# Changing a nanobody against an Alba-like domain

The nanobody covers one face of a helix, the neighbouring strands and a loop on its target, an Alba-like domain-containing DNA/RNA-binding protein from *Ichthyophthirius multifiliis*. Every structure and binding effect here is computed, not measured.

Target: MSEQQQNQRQQHNSSTINVSRTTTSRTIQTRIKGALNHHEKVTVSGIGSAVENVVQSVAELQQKKLVVIAKTTTNLANQQSQRQSHQLLVELTRGEEFKLGGNQQQEQN

Starting nanobody: QVQLQESGGGLVQAGGSLRLSCAASGNSFIIFGMGWYRQAPGKEREFVAAILLGAPPEYADSVKGRFTISRDNAKNTVYLQMNSLKPEDTAVYYCASLFSDYWGQGTQVTVSS

Folding the sequences together gives this model.
Amino acid sequence: MSEQQQNQRQQHNSSTINVSRTTTSRTIQTRIKGALNHHEKVTVSGIGSAVENVVQSVAELQQKKLVVIAKTTTNLANQQSQRQSHQLLVELTRGEEFKLGGNQQQEQN
Amino acid sequence: QVQLQESGGGLVQAGGSLRLSCAASGNSFIIFGMGWYRQAPGKEREFVAAILLGAPPEYADSVKGRFTISRDNAKNTVYLQMNSLKPEDTAVYYCASLFSDYWGQGTQVTVSS
């Protein structure tokens, strides 16, 4: 029982958001902020044409100091101008302006 | 519109140094991941160096230890410091986004022996 609960808590310490080519920057940002209320690390993953939307979303949140980029992984550095099957993973933590609970919509009275 | 402008190329003797700059305008997220590429006459364009927020810089084997990529986020600019230049480094050098099809027009580097 405690091992299963500890495994569930470790799964809640990180989260992955997979972005499709149709996912808007606004939606990506909303999902990142929501996930960071529940997880210490959030990984955003984009493939192909979704990669640019991931970059834009993360950069906008970083400019607002809502996230910190902890790690970035990509297969693009050694490939000239080839973006098919390009992958980007960005690991994010909360930035200094992020407020825990401030994004919750289910505040109890 | 996004623009990438390279500068700093020129003629230098072997063993010398040059510093290339790539200024980005129009979109601040472009600096998130930038790379330098080069193309010598009659050859295919090849990777030189890349810088990506949240990752260590990467280099082609042929330039490791001689070239250093860096960025100044406040100026939206990426640099390539090229030391111990060899005639084999002669090429047009391009900066480019890693995640978009934005390229500079290139700057010529010529290393004479």

Numbering runs sequentially along each chain, not by an antibody scheme. Every change is to the binder, and each variant is built on and compared with the incumbent, the best design so far.

## Phe29→Tyr

Phe29, in CDR1, lies against target helix residues Glu52, Val55 and Gln56. Should Phe29→Tyr go into affinity maturation?

Result: Yes; it is predicted to boost binding and becomes the incumbent. Tyrosine hydrogen-bonds to target Glu52, suggesting that its hydroxyl suits this partly polar patch. The binder shifts, losing CDR2's backbone bonds to target Thr72.

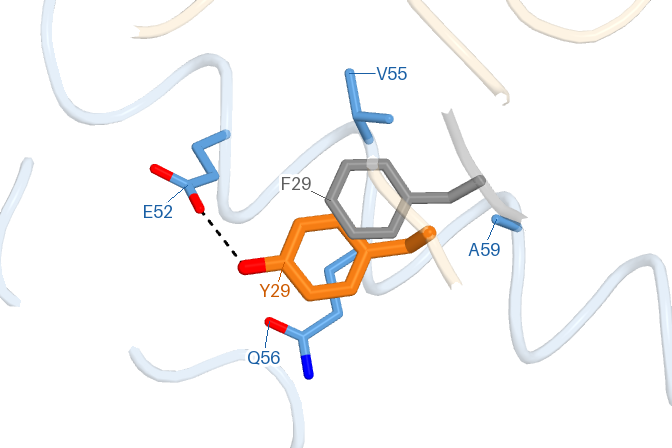
Phe29→Tyr near target Glu52, Val55 and Gln56, with the old side chain gray, the new orange and target residues blue. These views use one predicted model apiece and draw its polar contacts as dashes; the text counts only contacts that most of the models share.

## Phe99→Trp

Phe99, in CDR3, touches target Glu52 and Val55. Would Phe99→Trp hurt the binder's grip?

Result: Yes, predicted binding weakens greatly. Tryptophan touches target Val51 and Val55, but binder Tyr29 loses its hydrogen bond. The larger ring may crowd the helix.

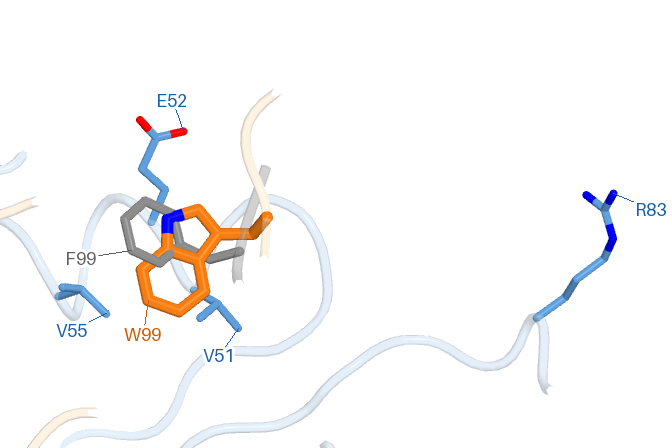
Phe99→Trp near target Val51, Glu52 and Val55.

## Leu52→Ile and Asp101→Asn

Leu52, in CDR2, rests on target Thr72, Thr74 and Leu76; Asp101, in CDR3, forms a salt bridge with target Arg83. Do Leu52→Ile and Asp101→Asn damage binding?

Result: They do; modelled binding suffers. The binder shifts, isoleucine meets target Thr74 and Leu88, and neutral asparagine finds no steady partner. The lost charge may matter, but either change could contribute.

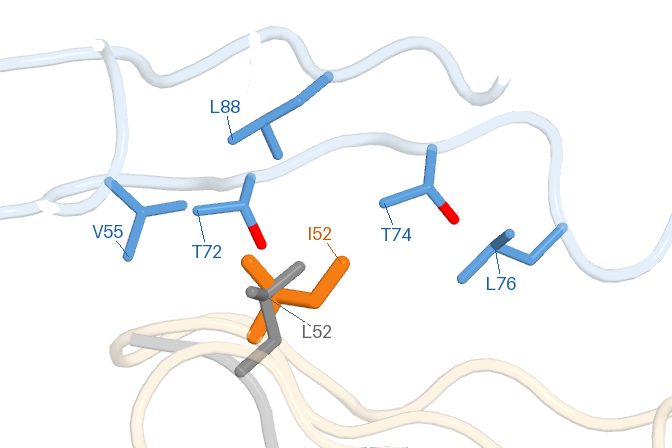
Leu52→Ile near target Thr72, Thr74, Leu76 and Leu88.

## Ile31→Leu

Ile31, in CDR1, has no steady target contact. Does Ile31→Leu favour binding or disfavour it?

Result: Neither, by prediction, so the incumbent stays. Leucine also lacks a partner. As the binder shifts, its Phe32 gains target Val55 and Ile69 while its Tyr29 loses target Glu52, perhaps an even trade.

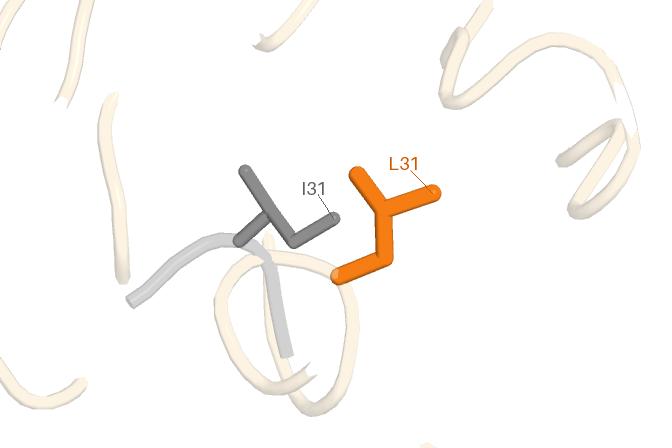
Ile31→Leu, with no target residue close enough to draw.

## Asp101→Gln

Asp101 pairs with target Arg83. Should Asp101→Gln go forward?

Result: No; it is expected to undermine binding. The salt bridge disappears, as does binder Ser100's backbone bond to that arginine. Both neutral amides lose the contact, suggesting that negative charge helps here.

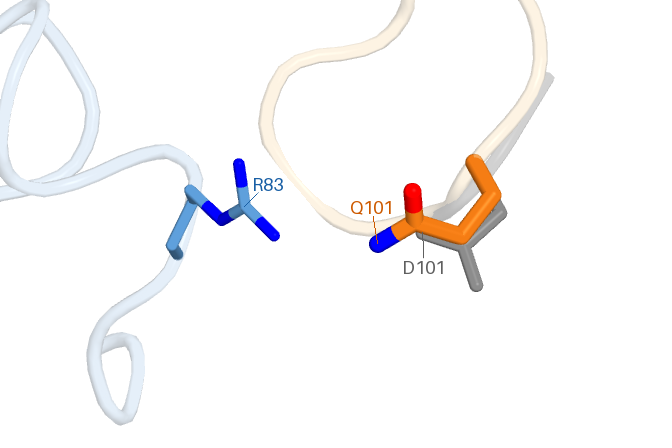
Asp101→Gln near target Arg83.

## Leu98→His

Leu98, in CDR3, sits against the target's loop residue Leu76. Would Leu98→His loosen the grip?

Result: Yes, predicted binding weakens sharply, and no reliable binding position emerges. A polar ring probably makes a poor partner for the target's leucine.

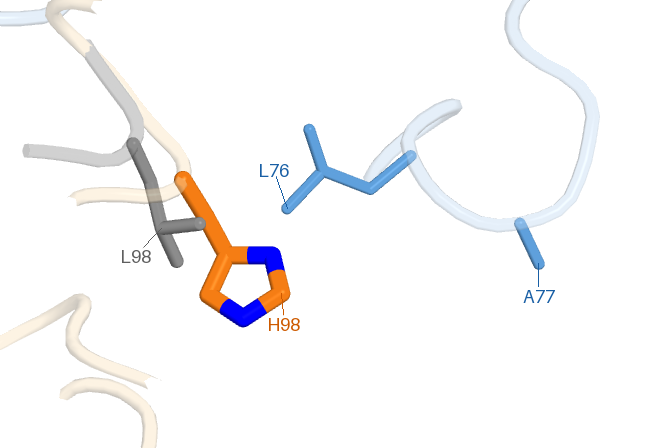
Leu98→His near target Leu76 and Ala77.

## Gly33→Ala and Leu52→Ile

Gly33, in CDR1, has no steady partner; Leu52 touches target Thr72, Thr74 and Leu76. Do Gly33→Ala and Leu52→Ile harm binding?

Result: They do; computed binding declines. In a shifted pose, alanine meets target Val55, isoleucine trades target Leu76 for Leu88, and binder Phe32 loses target Gln63. These contacts offer no clear explanation.

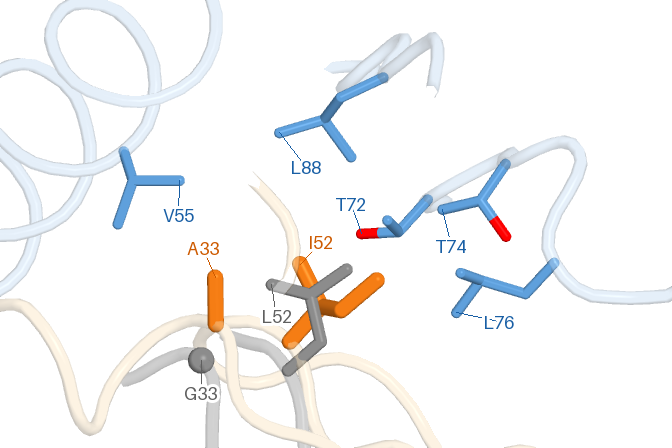
Gly33→Ala and Leu52→Ile near target Val55, Thr72, Thr74 and Leu88.

## Ile31→Leu and Leu52→Ile

Ile31 lacks a steady partner, while Leu52 covers target Thr72, Thr74 and Leu76. Do Ile31→Leu and Leu52→Ile favour binding or disfavour it?

Result: They favour it in the model, and this becomes the incumbent. Isoleucine keeps only target Thr72, but the binder shifts, bringing its Tyr29 and Phe32 onto target Val55. Since Leu31 alone makes little difference, the pair may work together to seat these rings.

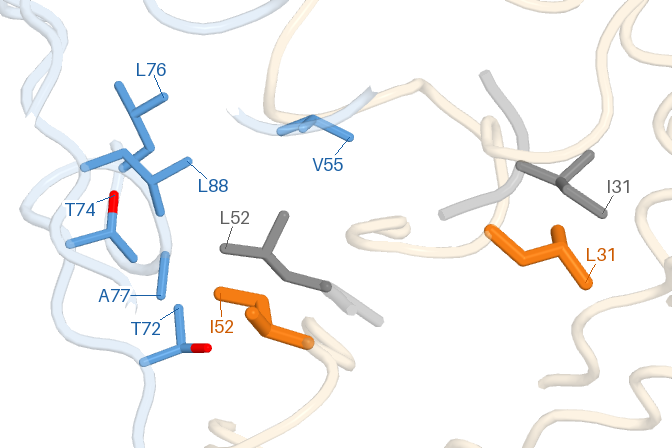
Ile31→Leu and Leu52→Ile, with target Val55, Thr72, Thr74 and Leu76.

## Ser100→Gly

Ser100, in CDR3, grazes target Glu52. Does Ser100→Gly belong in the next round?

Result: No; it is predicted to reduce binding. Glycine grazes the same residue, so contacts do not explain the loss. Added loop flexibility is one possibility.

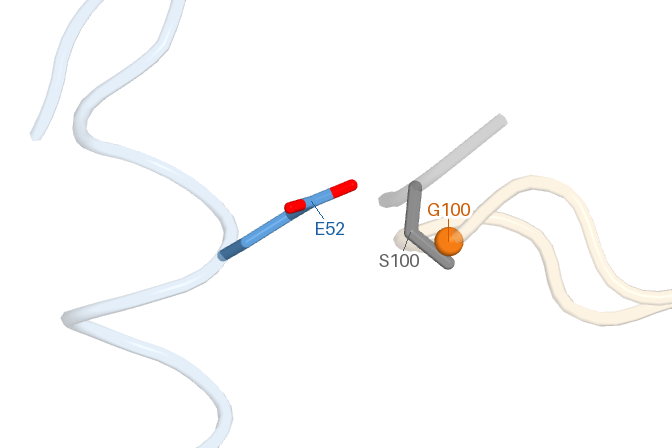
Ser100→Gly near target Glu52.

## Ala50→Leu and Phe99→Arg

Ala50, in CDR2, touches target Ala77; Phe99 nestles among target Val51, Val55, Thr74, Leu76 and Leu88. Would Ala50→Leu with Phe99→Arg hurt the grip?

Result: Yes, expected binding falls steeply. The binder shifts, leucine reaches target Leu76, and arginine only skims target Gly48, Ser49, Glu52 and His86. A charged side chain probably suits the hydrophobic patch poorly, though neither change is isolated.

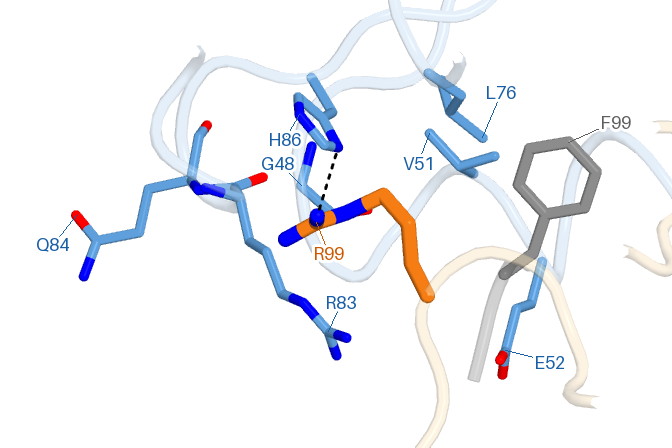
Phe99→Arg near target Gly48, Glu52 and His86, with the old binder laid onto the new pose.

## Tyr29→Phe and Gly54→Phe

Tyr29 hydrogen-bonds to target Glu52 and touches target Val55 and Gln56. Gly54, in CDR2, again shares a backbone hydrogen bond with target Thr72. Do Tyr29→Phe and Gly54→Phe damage binding?

Result: They do; modelled binding suffers badly, with no dependable pose. The lost hydroxyl, new bulk beside the target strand, or both could be responsible.

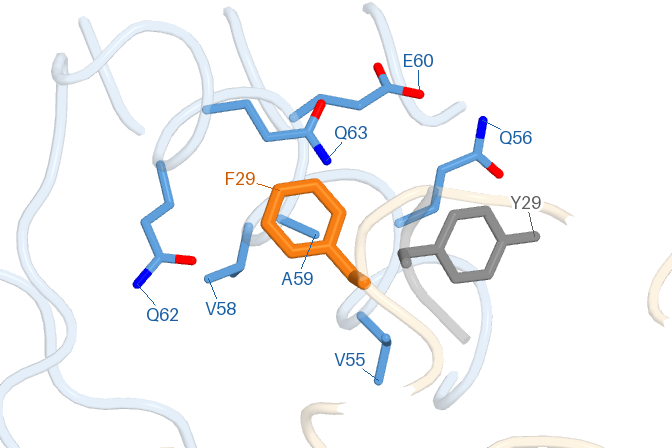
Tyr29→Phe near target Val55, Gln56 and Ala59, with the variant laid onto the earlier design's pose.

## Gly33→Ala

Gly33 still has no steady target contact. Does Gly33→Ala favour binding or disfavour it?

Result: It strongly favours predicted binding and becomes the incumbent. Alanine only brushes target Leu76, but binder Phe32 trades target Ile69 for Thr72 and Leu88, and binder Ile52 gains target Thr74. The methyl group may settle CDR1. This design differs from the earlier Ala33 variant only by Leu31, so the benefit apparently depends on that neighbour.

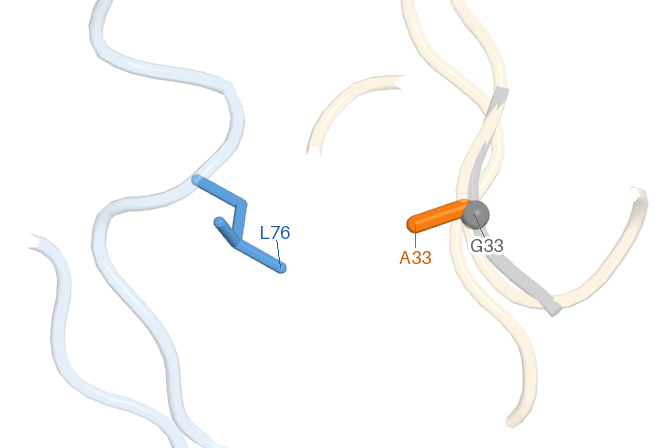
Gly33→Ala near target Leu76.

## Ile52→Leu

Ile52 rests on target Thr72 and Thr74. Should Ile52→Leu be taken forward?

Result: No; it is predicted to undermine binding severely. Leucine keeps only target Thr74, and binder Phe32 loses target Leu88. Isoleucine's branching near the backbone seems to fit alongside Leu31 and Ala33, although variants combining Ile52 with Ile31 fare poorly.

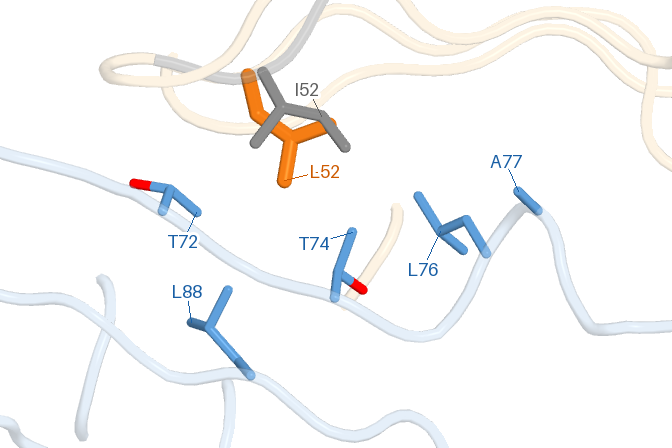
Ile52→Leu near target Thr72, Thr74 and Leu88.

## Tyr29→His and Phe99→Glu

Tyr29 hydrogen-bonds to target Glu52, and Phe99 touches target Glu52, Val55 and Leu76. Would Tyr29→His with Phe99→Glu weaken the grip?

Result: Yes, drastically in the model, which finds no convincing pose. Glutamate may be repelled by target Glu52, and shorter histidine may miss the hydrogen bond; their effects cannot be separated.

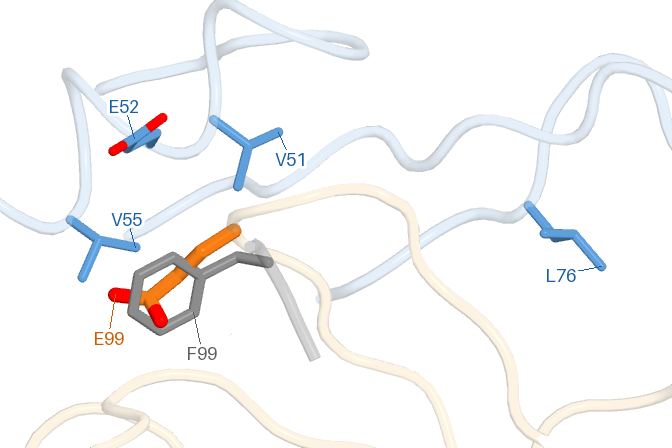
Phe99→Glu near target Glu52, Val55 and Leu76.

## Phe32→Met and Gly54→Ser

Phe32, in CDR1, spans target Val55, Thr72 and Leu88; Gly54 bonds to target Thr72's backbone. Do Phe32→Met and Gly54→Ser impair binding?

Result: They do; computed binding suffers heavily. The binder docks differently, with methionine on target Val55 and Ala59 and serine hydrogen-bonded to target Gln62. Both leave the strands for the helix, apparently a poor exchange, though either could drive it.

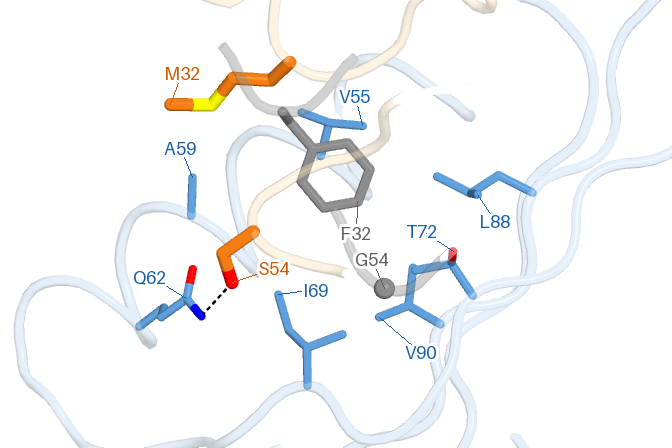
Phe32→Met and Gly54→Ser near target Val55, Ala59, Gln62 and Thr72.

## Ala55→Tyr

Ala55, in CDR2, lightly contacts target Thr72. Does Ala55→Tyr favour binding or disfavour it?

Result: It strongly disfavours predicted binding, leaving no trustworthy pose. There may be too little room for a ring beside the strand.

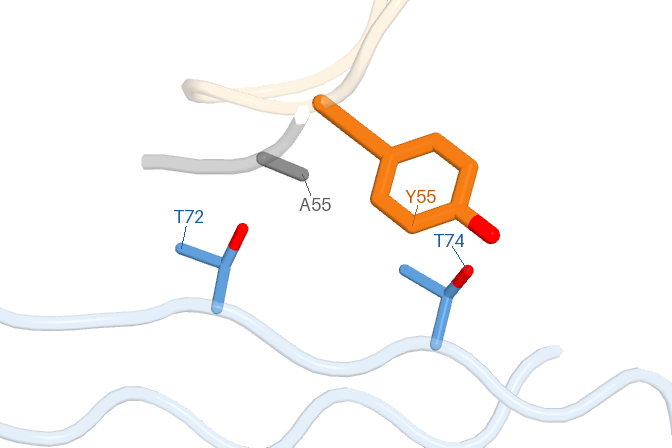
Ala55→Tyr near target Thr72 and Thr74.

## Phe32→Leu

Phe32 bridges target Val55 on the helix and Thr72 and Leu88 on the strands. Should Phe32→Leu enter affinity maturation?

Result: No; it is expected to cut binding sharply. Leucine retains only target Val55, the binder shifts, and its Tyr29 loses the hydrogen bond. Hydrophobicity alone seems insufficient without the ring's reach.

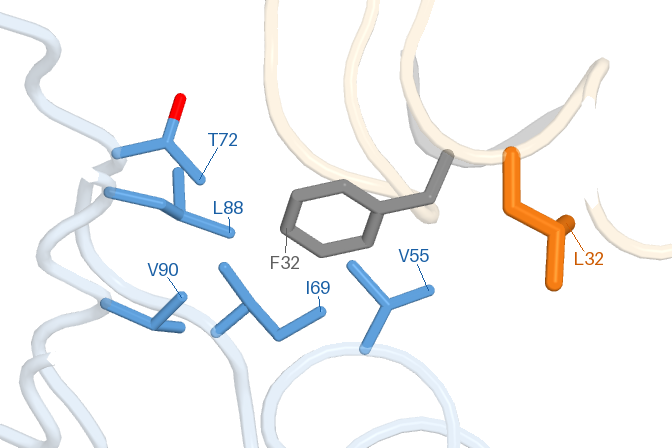
Phe32→Leu near target Val55, Thr72 and Leu88.

## Phe32→Gly

The incumbent's Phe32 touches target Val55, Thr72 and Leu88. Would Phe32→Gly hurt the grip?

Result: Yes, predicted binding weakens greatly. Glycine scarcely reaches target Val55, the binder shifts, and its Tyr29 leaves target Glu52 and Val55. As with leucine, removing the ring appears to unseat the neighbouring tyrosine.

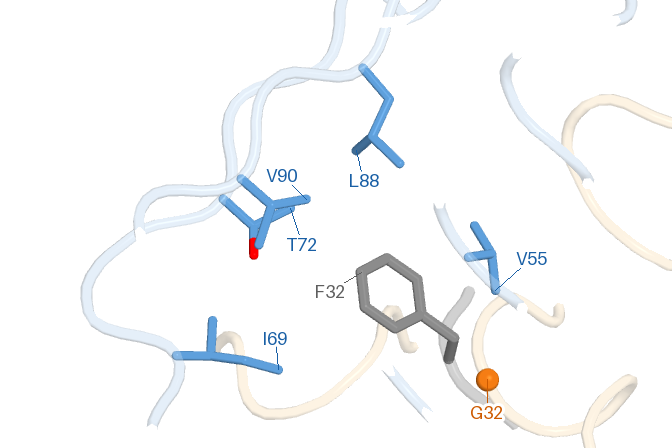
Phe32→Gly near target Val55, Thr72 and Leu88.

## Ser28→Asn and Ala33→Gln

Ser28, in CDR1, hydrogen-bonds to target Gln63; Ala33 brushes target Leu76. Do Ser28→Asn and Ala33→Gln damage binding?

Result: They do; modelled binding drops steeply. Asparagine has no steady partner, glutamine meets target Val55, and the shifted binder loses its bond to target Glu52. Crowding by glutamine or the lost serine bond could contribute.

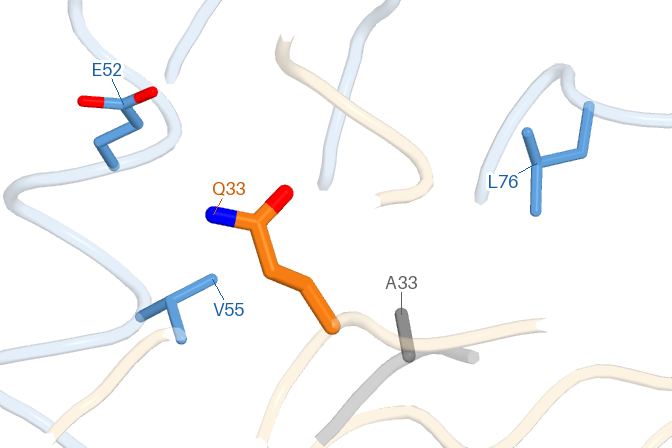
Ala33→Gln near target Glu52, Val55 and Leu76.

## The final design

The best design carries Phe29→Tyr, Ile31→Leu, Gly33→Ala and Leu52→Ile. It is predicted to bind far better than the starting nanobody, with a confidently modelled interface.

Final nanobody: QVQLQESGGGLVQAGGSLRLSCAASGNSYILFAMGWYRQAPGKEREFVAAIILGAPPEYADSVKGRFTISRDNAKNTVYLQMNSLKPEDTAVYYCASLFSDYWGQGTQVTVSS

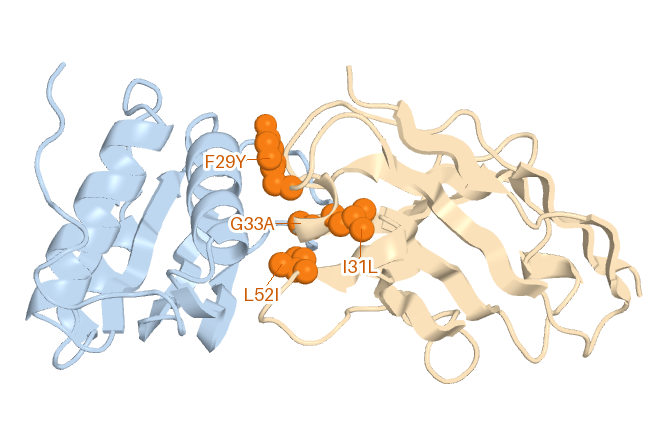
The final complex, with the target pale blue, the binder pale orange and side chains that differ from the start as orange spheres.

## What this target wants

The predictions favour three aromatic binder residues around target Val55: Tyr29, which also hydrogen-bonds to target Glu52; Phe32, reaching target Thr72 and Leu88; and Phe99, reaching target Leu76. Binder Leu98 supplies another hydrophobic partner for that leucine, and binder Ser28 bonds to target Gln63.

Along the target strand, they favour binder Ile52 against the threonines and a compact CDR2, whose Leu53 and Gly54 make backbone bonds to target Thr72. The binder's Leu31, Ala33 and Ile52 appear to work as a set. Its Ser100 and negatively charged Asp101 are worth keeping.

In the binder, the predictions argue against smaller side chains at 32, bulk at 55, histidine at 98 and tryptophan at 99. Charge at 99 and larger side chains at 54 also look unfavourable, though both appear only alongside other changes.